A phenylalanine on a β-strand marks this binding site on the single-stranded DNA-binding protein of Sphingobium. Around it lie more strands, charged loops and an acidic tail.

The target sequence: MTACINKVSVLGFLGEDPKSADMQGGGTVVRLRVATTEHWTAAGGERKQATEWHSVVIYNEALGKRAMSYLRKGSAVYVEGPLRYRKYTGRDQIERTASEIVVPKFGGDLKLMDKRQDDAARQEVSGRNRAAGERSDLDDEVPF

The starting design, a 73-residue minibinder with three helices: SRAERIVRRFARELRETLENGSDDDAIALGALYLSAVWNNIPDEDEAYEIMYAIREAFYAISDEFDALRKAAQ

Folding the sequences together gives this model.
């Protein structure tokens, strides 16, 4: 049993079509850009939201192929895997650090949200229903 | 149905966003609806139905705007 845990899970919305790139030594890697948006009511009653963008790198070839075949800008996706940091030098010659969620060849997960059964079983999100949504009048009470 | 009403509202707001804002704003709107559905629709079957319909609406409307923009070029 390991003493360390490195796992991030994200359920989000793709910001662009998946992109593939060739790796040295053969094979391909697939990259996703995934958005998550939170919303809340601030102390003064103002409604607020914040969107975070996540970079996903898929080394699992089968999952990468599925992503390229079935995902596009606007798809909902569940991603699970280790968080990794990568340094790179920008055009301005300044070193920067980027974070990535990695779907490795073994471990991790990628699920398309059009598969209700498996996605529900893998869903560990404690998605509490904050606004007990019993509203049925028209479309004015999306609970955010 | 509730699913139809939510998707209709999403579609309306998405069109306004694509007319006036960026693609990133449109994606942020989609992520907002995903979050709202997942956190506030307790029946998982219904939540997945709505999320699937949101995806389909996003595809259809985004393709429509891409075609309009291409035709205007």
């Amino acid at each position: 049993m390991t003493a360390c845990i490195n796992k991030v899970s994200v359920l989000g919305f793709l910001g662009e079509d998946p992109k593939s790139a060739d790796m040295q030594g053969g094979g391909t890697v697939v990259r996703l850009r995934v958005a998550t948006t939170e919303h809340w009511t601030a102390a003064g009653g103002e409604r607020k939201q914040a969107t975070e963008w996540h970079s996903v790198v898929i080394y699992n070839e089968a999952l990468g192929k599925r992503a390229m075949s079935y995902l596009r800008k606007g798809s909902a996706v569940y991603v699970e895997g280790p968080l990794r940091y990568r340094k790179y030098t920008g055009r301005d010659q300044i070193e920067r650090t980027a974070s990535e969620i990695v779907v490795p060849k073994f471990g991790g997960d990628l699920k398309l949200m059009d598969k209700r059964q498996d996605d529900a079983a893998r869903q560990e999100v404690s998605g509490r229903n904050r606004a007990a949504g019993e509203r049925s009048d028209l479309d004015d009470e999306v609970p955010f | 149905s509730r699913a139809e009403r939510i998707v209709r509202r999403f579609a309306r707001e998405l069109r306004e966003t694509l007319e006036n804002g960026s693609d990133d704003d449109a994606i942020a709107l989609g992520a907002l609806y995903l979050s709202a559905v997942w956190n506030n629709i307790p029946d998982e079957d219904e939540a997945y139905e709505i999320m699937y319909a949101i995806r389909e609406a996003f595809y259809a409307i985004s393709d429509e705007f891409d075609a309009l923009r291409k035709a205007a070029q």

Every binding effect here is predicted by assessing computer-built interfaces, so neither structures nor outcomes are measured. Each trial mutates the binder that is the running best, beginning with the starting design.

Problem: On helix 3, Phe58 rests against the target's Phe13, Lys73 and Gly74, while Tyr59 touches target Arg72 and Gly74 and hydrogen-bonds to Ser75. Does Phe58Tyr with Tyr59Arg favour binding or disfavour it?

Solution: The pair strongly favours predicted binding and is carried forward. Tyr58 keeps the same partners, Arg59 retains the hydrogen bond, and binder Ile54 now reaches target Phe13. Yet Arg59 puts a positive charge beside target Arg72, which loses its salt bridge to binder Asp63. The contacts don't explain so large a gain.

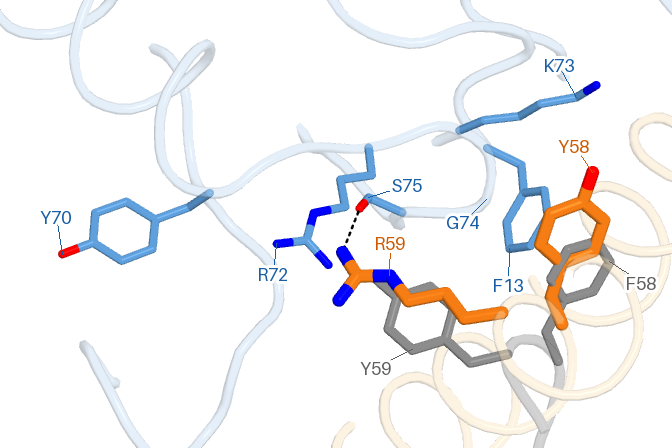
Phe58Tyr and Tyr59Arg, with old side chains gray, new ones orange, and target residues, including Phe13, Arg72 and Ser75, blue. Only one of the repeated predictions is pictured each time, with dashes for its possible hydrogen bonds; the discussion ignores those that don't recur across predictions.

Problem: On helix 2, Ala31 sits against the target's Ala35, Thr36 and Thr37, and Asn40 grazes target Arg135 and Pro143. Is Ala31Gly with Asn40Arg an improvement over the running best?

Solution: No, it's a large predicted step backward, and the binder cannot be placed reliably. Glycine may loosen the helix and remove a snug methyl group, though the arginine could also be responsible.

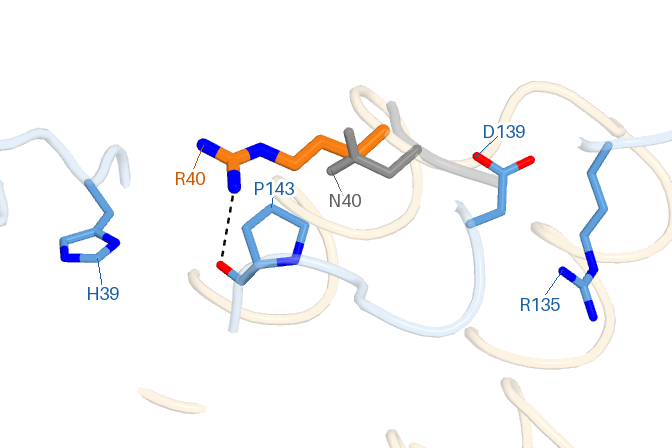
Asn40Arg near target His39, Arg135, Asp139 and Pro143.

Problem: Val37, on helix 2, has no lasting contact with the target. What does Val37Ile do for binding?

Solution: It neither helps nor hurts in the prediction, so valine stays. Binder Trp38 and Ile41 pick up contacts with target Arg128, but isoleucine itself finds no partner, which may be why its extra carbon matters little.

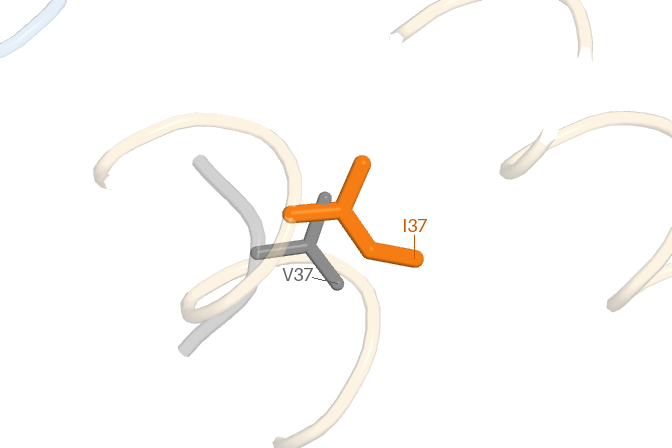
Val37Ile, with no target residue near enough to draw.

Problem: Arg55, on helix 3, touches the target's Ser75 and forms a salt bridge with its Asp114. Would Arg55Gln strengthen the binder's grip?

Solution: Yes, predicted binding strengthens, making this the running best. Gln55 touches target Ser75 and Ala76 and hydrogen-bonds to the backbone of Ala76 and Met113. An amide matched to backbone groups may be worth more than a salt bridge competing with water.

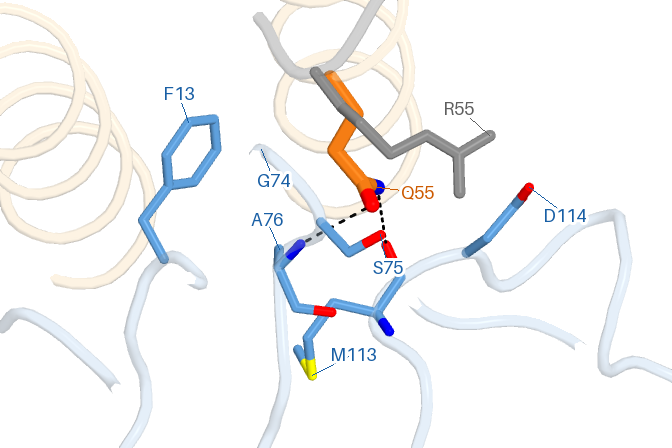
Arg55Gln among target Ser75, Ala76, Met113 and Asp114.

Problem: Gln55 makes those backbone bonds, while Trp38 on helix 2 lies against the target's Leu11, Val125 and Arg128. Does Trp38Gln with Gln55Leu favour binding or disfavour it?

Solution: The pair heavily disfavours modelled binding. The binder shifts, Gln38 only brushes target Leu11, and Leu55 meets target Phe13 and Ala76 without the hydrogen bonds. Losing either the broad ring or the amide could be costly.

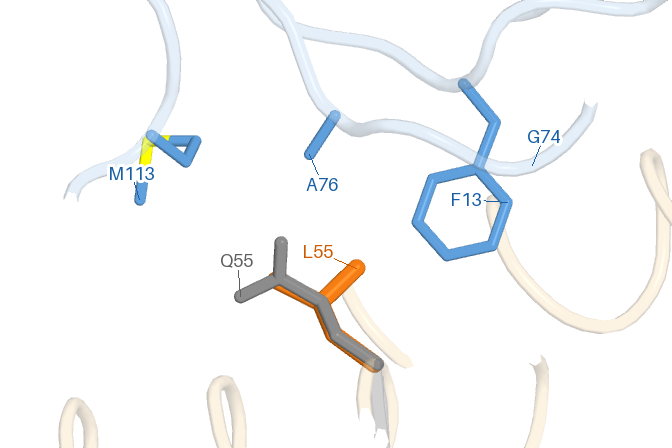
Gln55Leu near target Phe13, Ala76 and Met113, with the old binder overlaid on the new pose.

Problem: Ile27, on helix 2, nestles among the target's Phe13, Leu14, Gly15, Trp53 and Lys73. Is Ile27Val an improvement over the running best?

Solution: No, it's a predicted step backward. Valine no longer reaches target Leu14 or Lys73, suggesting that isoleucine's extra carbon helps fill this spot.

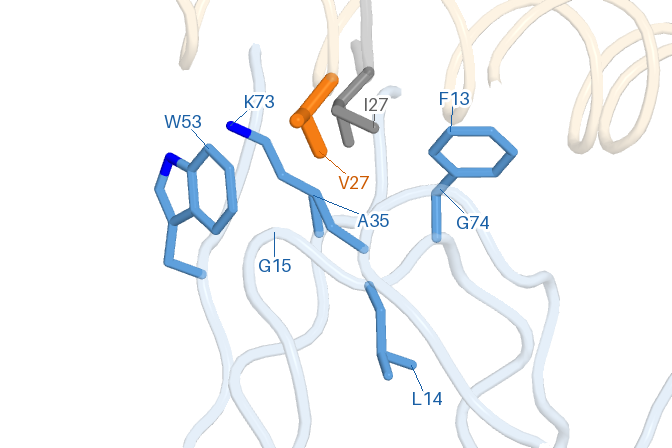
Ile27Val among target Phe13, Leu14, Gly15, Trp53 and Lys73.

Problem: A turn away from Ile27 and its niche, binder Asp24 forms a salt bridge with the target's Arg33 and touches its Trp53. How does Asp24Gln with Ile27Tyr affect binding?

Solution: The pair sharply disfavours predicted binding. Gln24 trades the salt bridge for a hydrogen bond to target Trp53, and Tyr27 loses target Phe13 and Leu14. The binder moves, and its Asp23 loses a salt bridge to target Lys73. The ring probably fits poorly, though the lost charge may contribute.

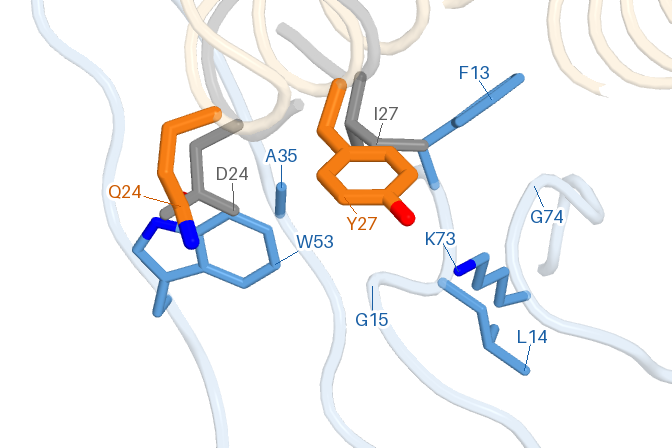
Asp24Gln and Ile27Tyr near target Phe13, Trp53 and Lys73.

Problem: Binder Ala31 lies against the target's Ala35 and Thr36, and binder Tyr58 against its Phe13, Lys73 and Gly74. Would Ala31Tyr with Tyr58Lys strengthen the grip?

Solution: No, the expected grip is much weaker, and no trustworthy binding arrangement emerges. Tyrosine may be too bulky at position 31, while lysine would replace an aromatic surface with a positive charge near target Lys73.

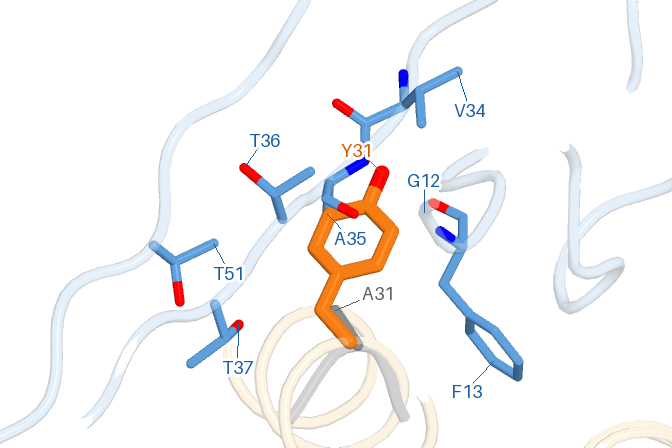
Ala31Tyr laid onto the earlier design's pose, beside target Ala35, Thr36 and Thr37.

Problem: Leu34, on helix 2, contacts the target's Gly12, Phe13 and Ala76, and Met51, on helix 3, contacts its Met113. Does Leu34Val with Met51Ile favour binding or disfavour it?

Solution: The pair favours predicted binding and joins the running best. Val34 meets target Leu11 and Phe13, while Ile51 stays on target Met113. The binder shifts, bringing its Ile6 and Val37 onto Phe144 in the target's tail, and its Ser35 hydrogen-bonds to the backbone of target Thr37. Shorter side chains may let the helices settle more comfortably.

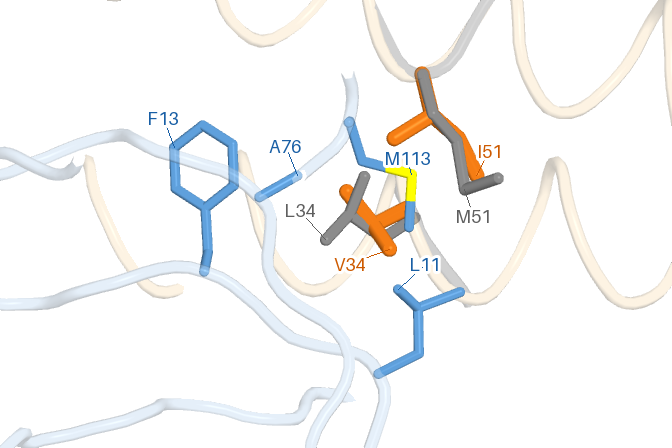
Leu34Val and Met51Ile near target Leu11, Phe13, Ala76 and Met113, with the old binder overlaid on the new pose.

Problem: On helix 3, Ile51 touches the target's Met113, and Asp63 again has its salt bridge to target Arg72. Is Ile51His with Asp63Asn an improvement over the running best?

Solution: No, the prediction is far worse. His51 touches target Ala76 and Met113, Asn63 has no stable partner, and binder Asp45 loses its salt bridge to target Arg116. A polar ring in a greasy spot and the lost charge pairs are both plausible causes.

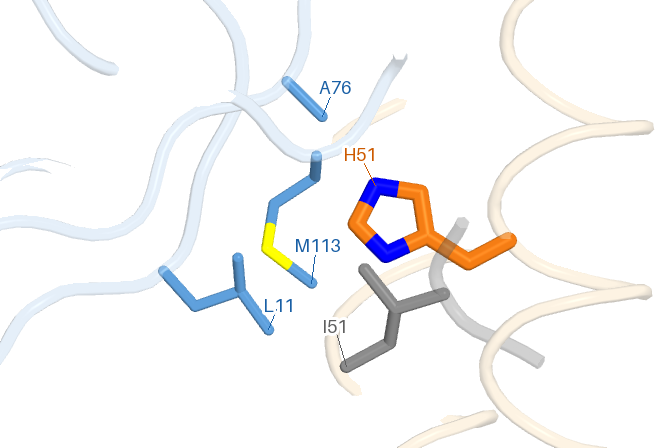
Ile51His beside target Leu11, Ala76 and Met113.

Problem: Ile51Met alone restores the binder's original residue opposite the target's Met113. Does it help or hinder binding?

Solution: Neither, by prediction, so isoleucine stays. Met51 touches target Leu11 as well as Met113. Either hydrophobic side chain seems to serve, which points to Leu34Val as the source of the earlier gain.

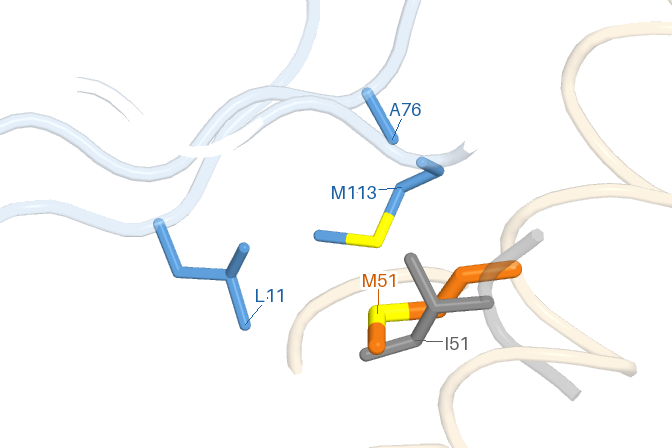
Ile51Met beside target Leu11, Ala76 and Met113.

Problem: On helix 1, Glu4 skims the target's Arg135, and Ile6 leans on its Val142 and Phe144. Would Glu4Tyr with Ile6Val strengthen the grip?

Solution: No, computed binding stays roughly where it was, and neither mutation is kept. Tyr4 has no regular partner and Val6 only just reaches the tail, suggesting that these contacts contribute little.

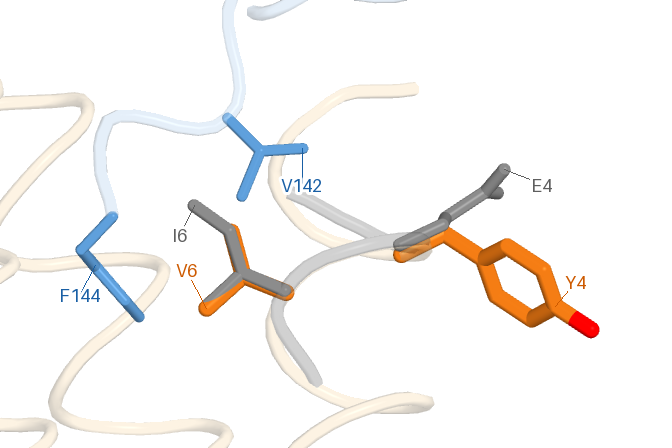
Glu4Tyr and Ile6Val with target Val142 and Phe144, the old binder overlaid on the new pose.

Problem: Binder Glu4 is in faint contact with the target's Arg135, while binder Ala31 sits against its Ala35, Thr36 and Thr37. Does Glu4His with Ala31Asn favour binding or disfavour it?

Solution: The pair strongly disfavours predicted binding, leaving the binder's placement uncertain. Glycine, tyrosine and asparagine at position 31 all share this result, so alanine probably fits closely, although each comes with another mutation.

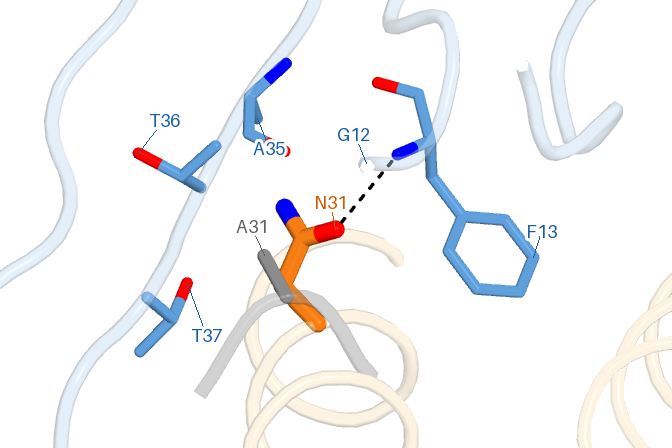
Ala31Asn near target Phe13, Ala35, Thr36 and Thr37.

Problem: Asp45, early in helix 3, forms a salt bridge with the target's Arg116. Is Asp45Glu an improvement over the running best?

Solution: No, it's predicted to be on par, and aspartate stays. Glu45 touches target Arg122 instead, so this particular salt bridge appears dispensable.

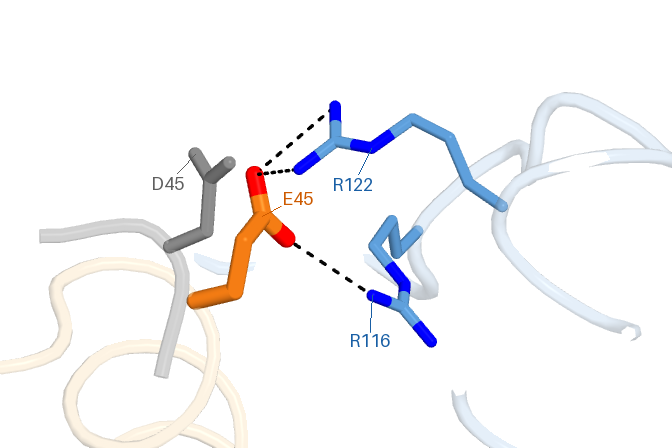
Asp45Glu with target Arg116 and Arg122.

Problem: Binder Ile27 fills the niche by the target's Phe13, Leu14 and Trp53, whereas Ala53 on helix 3 makes no consistent contact. What does Ile27His with Ala53Lys do for binding?

Solution: The pair greatly disfavours modelled binding. His27 hydrogen-bonds to the backbone of target Gly15 but loses Phe13 and Leu14, and binder Asp23 and Asp24 lose their salt bridges. Lys53 finds no partner, so histidine is the likelier cause. Like valine and tyrosine, it seems unable to match isoleucine's shape.

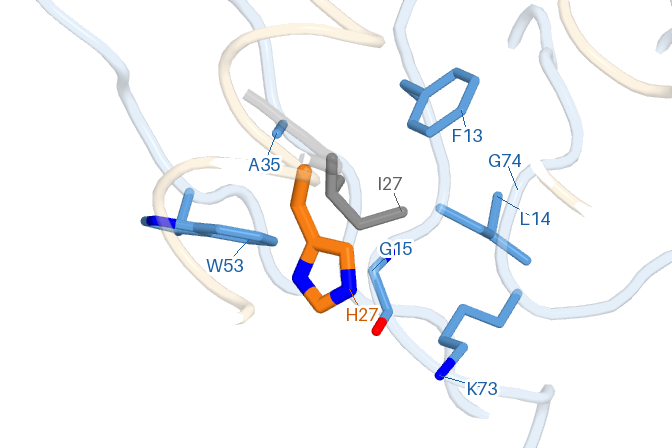
Ile27His among target Phe13, Leu14, Gly15, Trp53 and Lys73.

Problem: Ser35, on helix 2, hydrogen-bonds to the backbone of the target's Thr37, and Tyr52, on helix 3, rests on its Asp114 and Lys115. Would Ser35Arg with Tyr52Trp strengthen the grip?

Solution: No, the predicted grip weakens. Trp52 keeps the same partners, but Arg35 gives up the hydrogen bond and touches target Glu38. The binder shifts and sheds some tail contacts, perhaps because arginine is too long for serine's place.

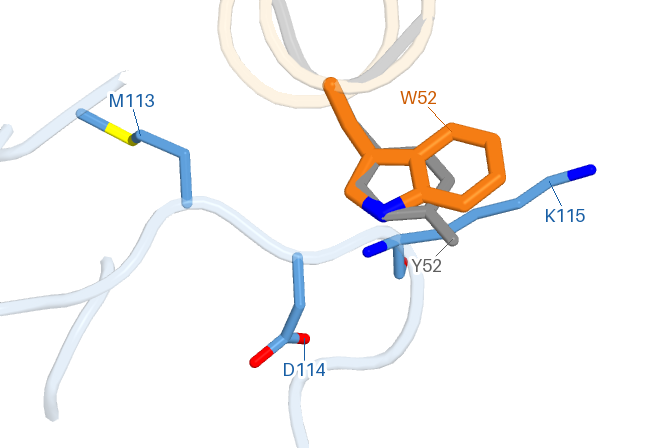
Tyr52Trp near target Met113, Asp114 and Lys115, with the old binder overlaid on the new pose.

Problem: Arg9, on helix 1, touches the target's Val142 and hydrogen-bonds to its Phe144 backbone. Tyr48, on helix 3, lies along target Met113, Asp114 and Arg116, bonding to the Asp114 backbone. Does Arg9Glu with Tyr48Gln favour binding or disfavour it?

Solution: Neither, it seems from the prediction, and the running best stands. The binder shifts and Glu9 lets go of the tail, while Gln48 preserves the backbone bond. The ring and the lost tail contacts appear to matter little.

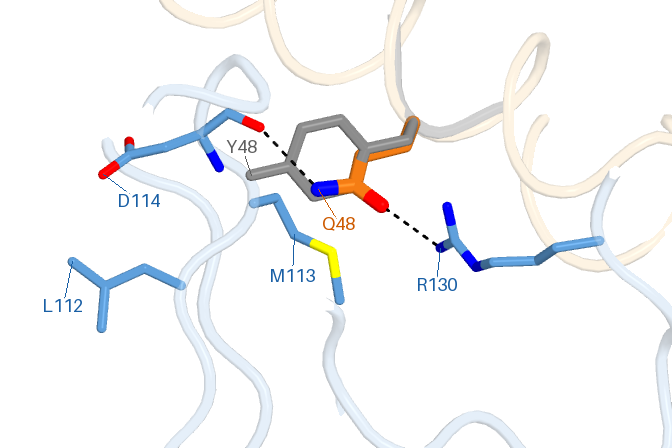
Tyr48Gln near target Leu112, Met113, Asp114 and Arg130, with the old binder overlaid on the new pose.

The overall best design carries Leu34Val, Met51Ile, Arg55Gln, Phe58Tyr and Tyr59Arg. It is predicted to bind far better than the start, through a confidently modelled interface.

Its sequence: SRAERIVRRFARELRETLENGSDDDAIALGALYVSAVWNNIPDEDEAYEIIYAIQEAYRAISDEFDALRKAAQ

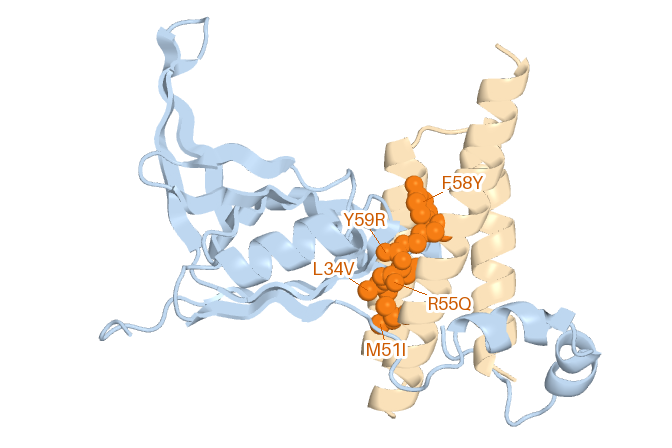
The final complex, with the target pale blue, the binder pale orange, and side chains that differ from the start as orange spheres.

The predictions favour a binder whose helix 2 fits closely against the target's strands: isoleucine at 27 by target Phe13 and Trp53, alanine at 31, valine at 34 and probably serine at 35. Binder Asp23 and Asp24 flank this patch, pairing with target Lys73 and Arg33. On helix 3, they favour glutamine at 55 for bonding to the target's backbone, a hydrophobic residue at 51, and Tyr58 with Arg59, whose benefit is known only as a pair.

Contacts from helix 1 to the target's tail look negotiable, as does the exact side chain at binder positions 45 and 48. The changes to avoid are smaller, aromatic or polar replacements at 27 and, on evidence from paired mutations, replacing the binder's Ala31 or stripping away its Trp38, Tyr58 or Asp63.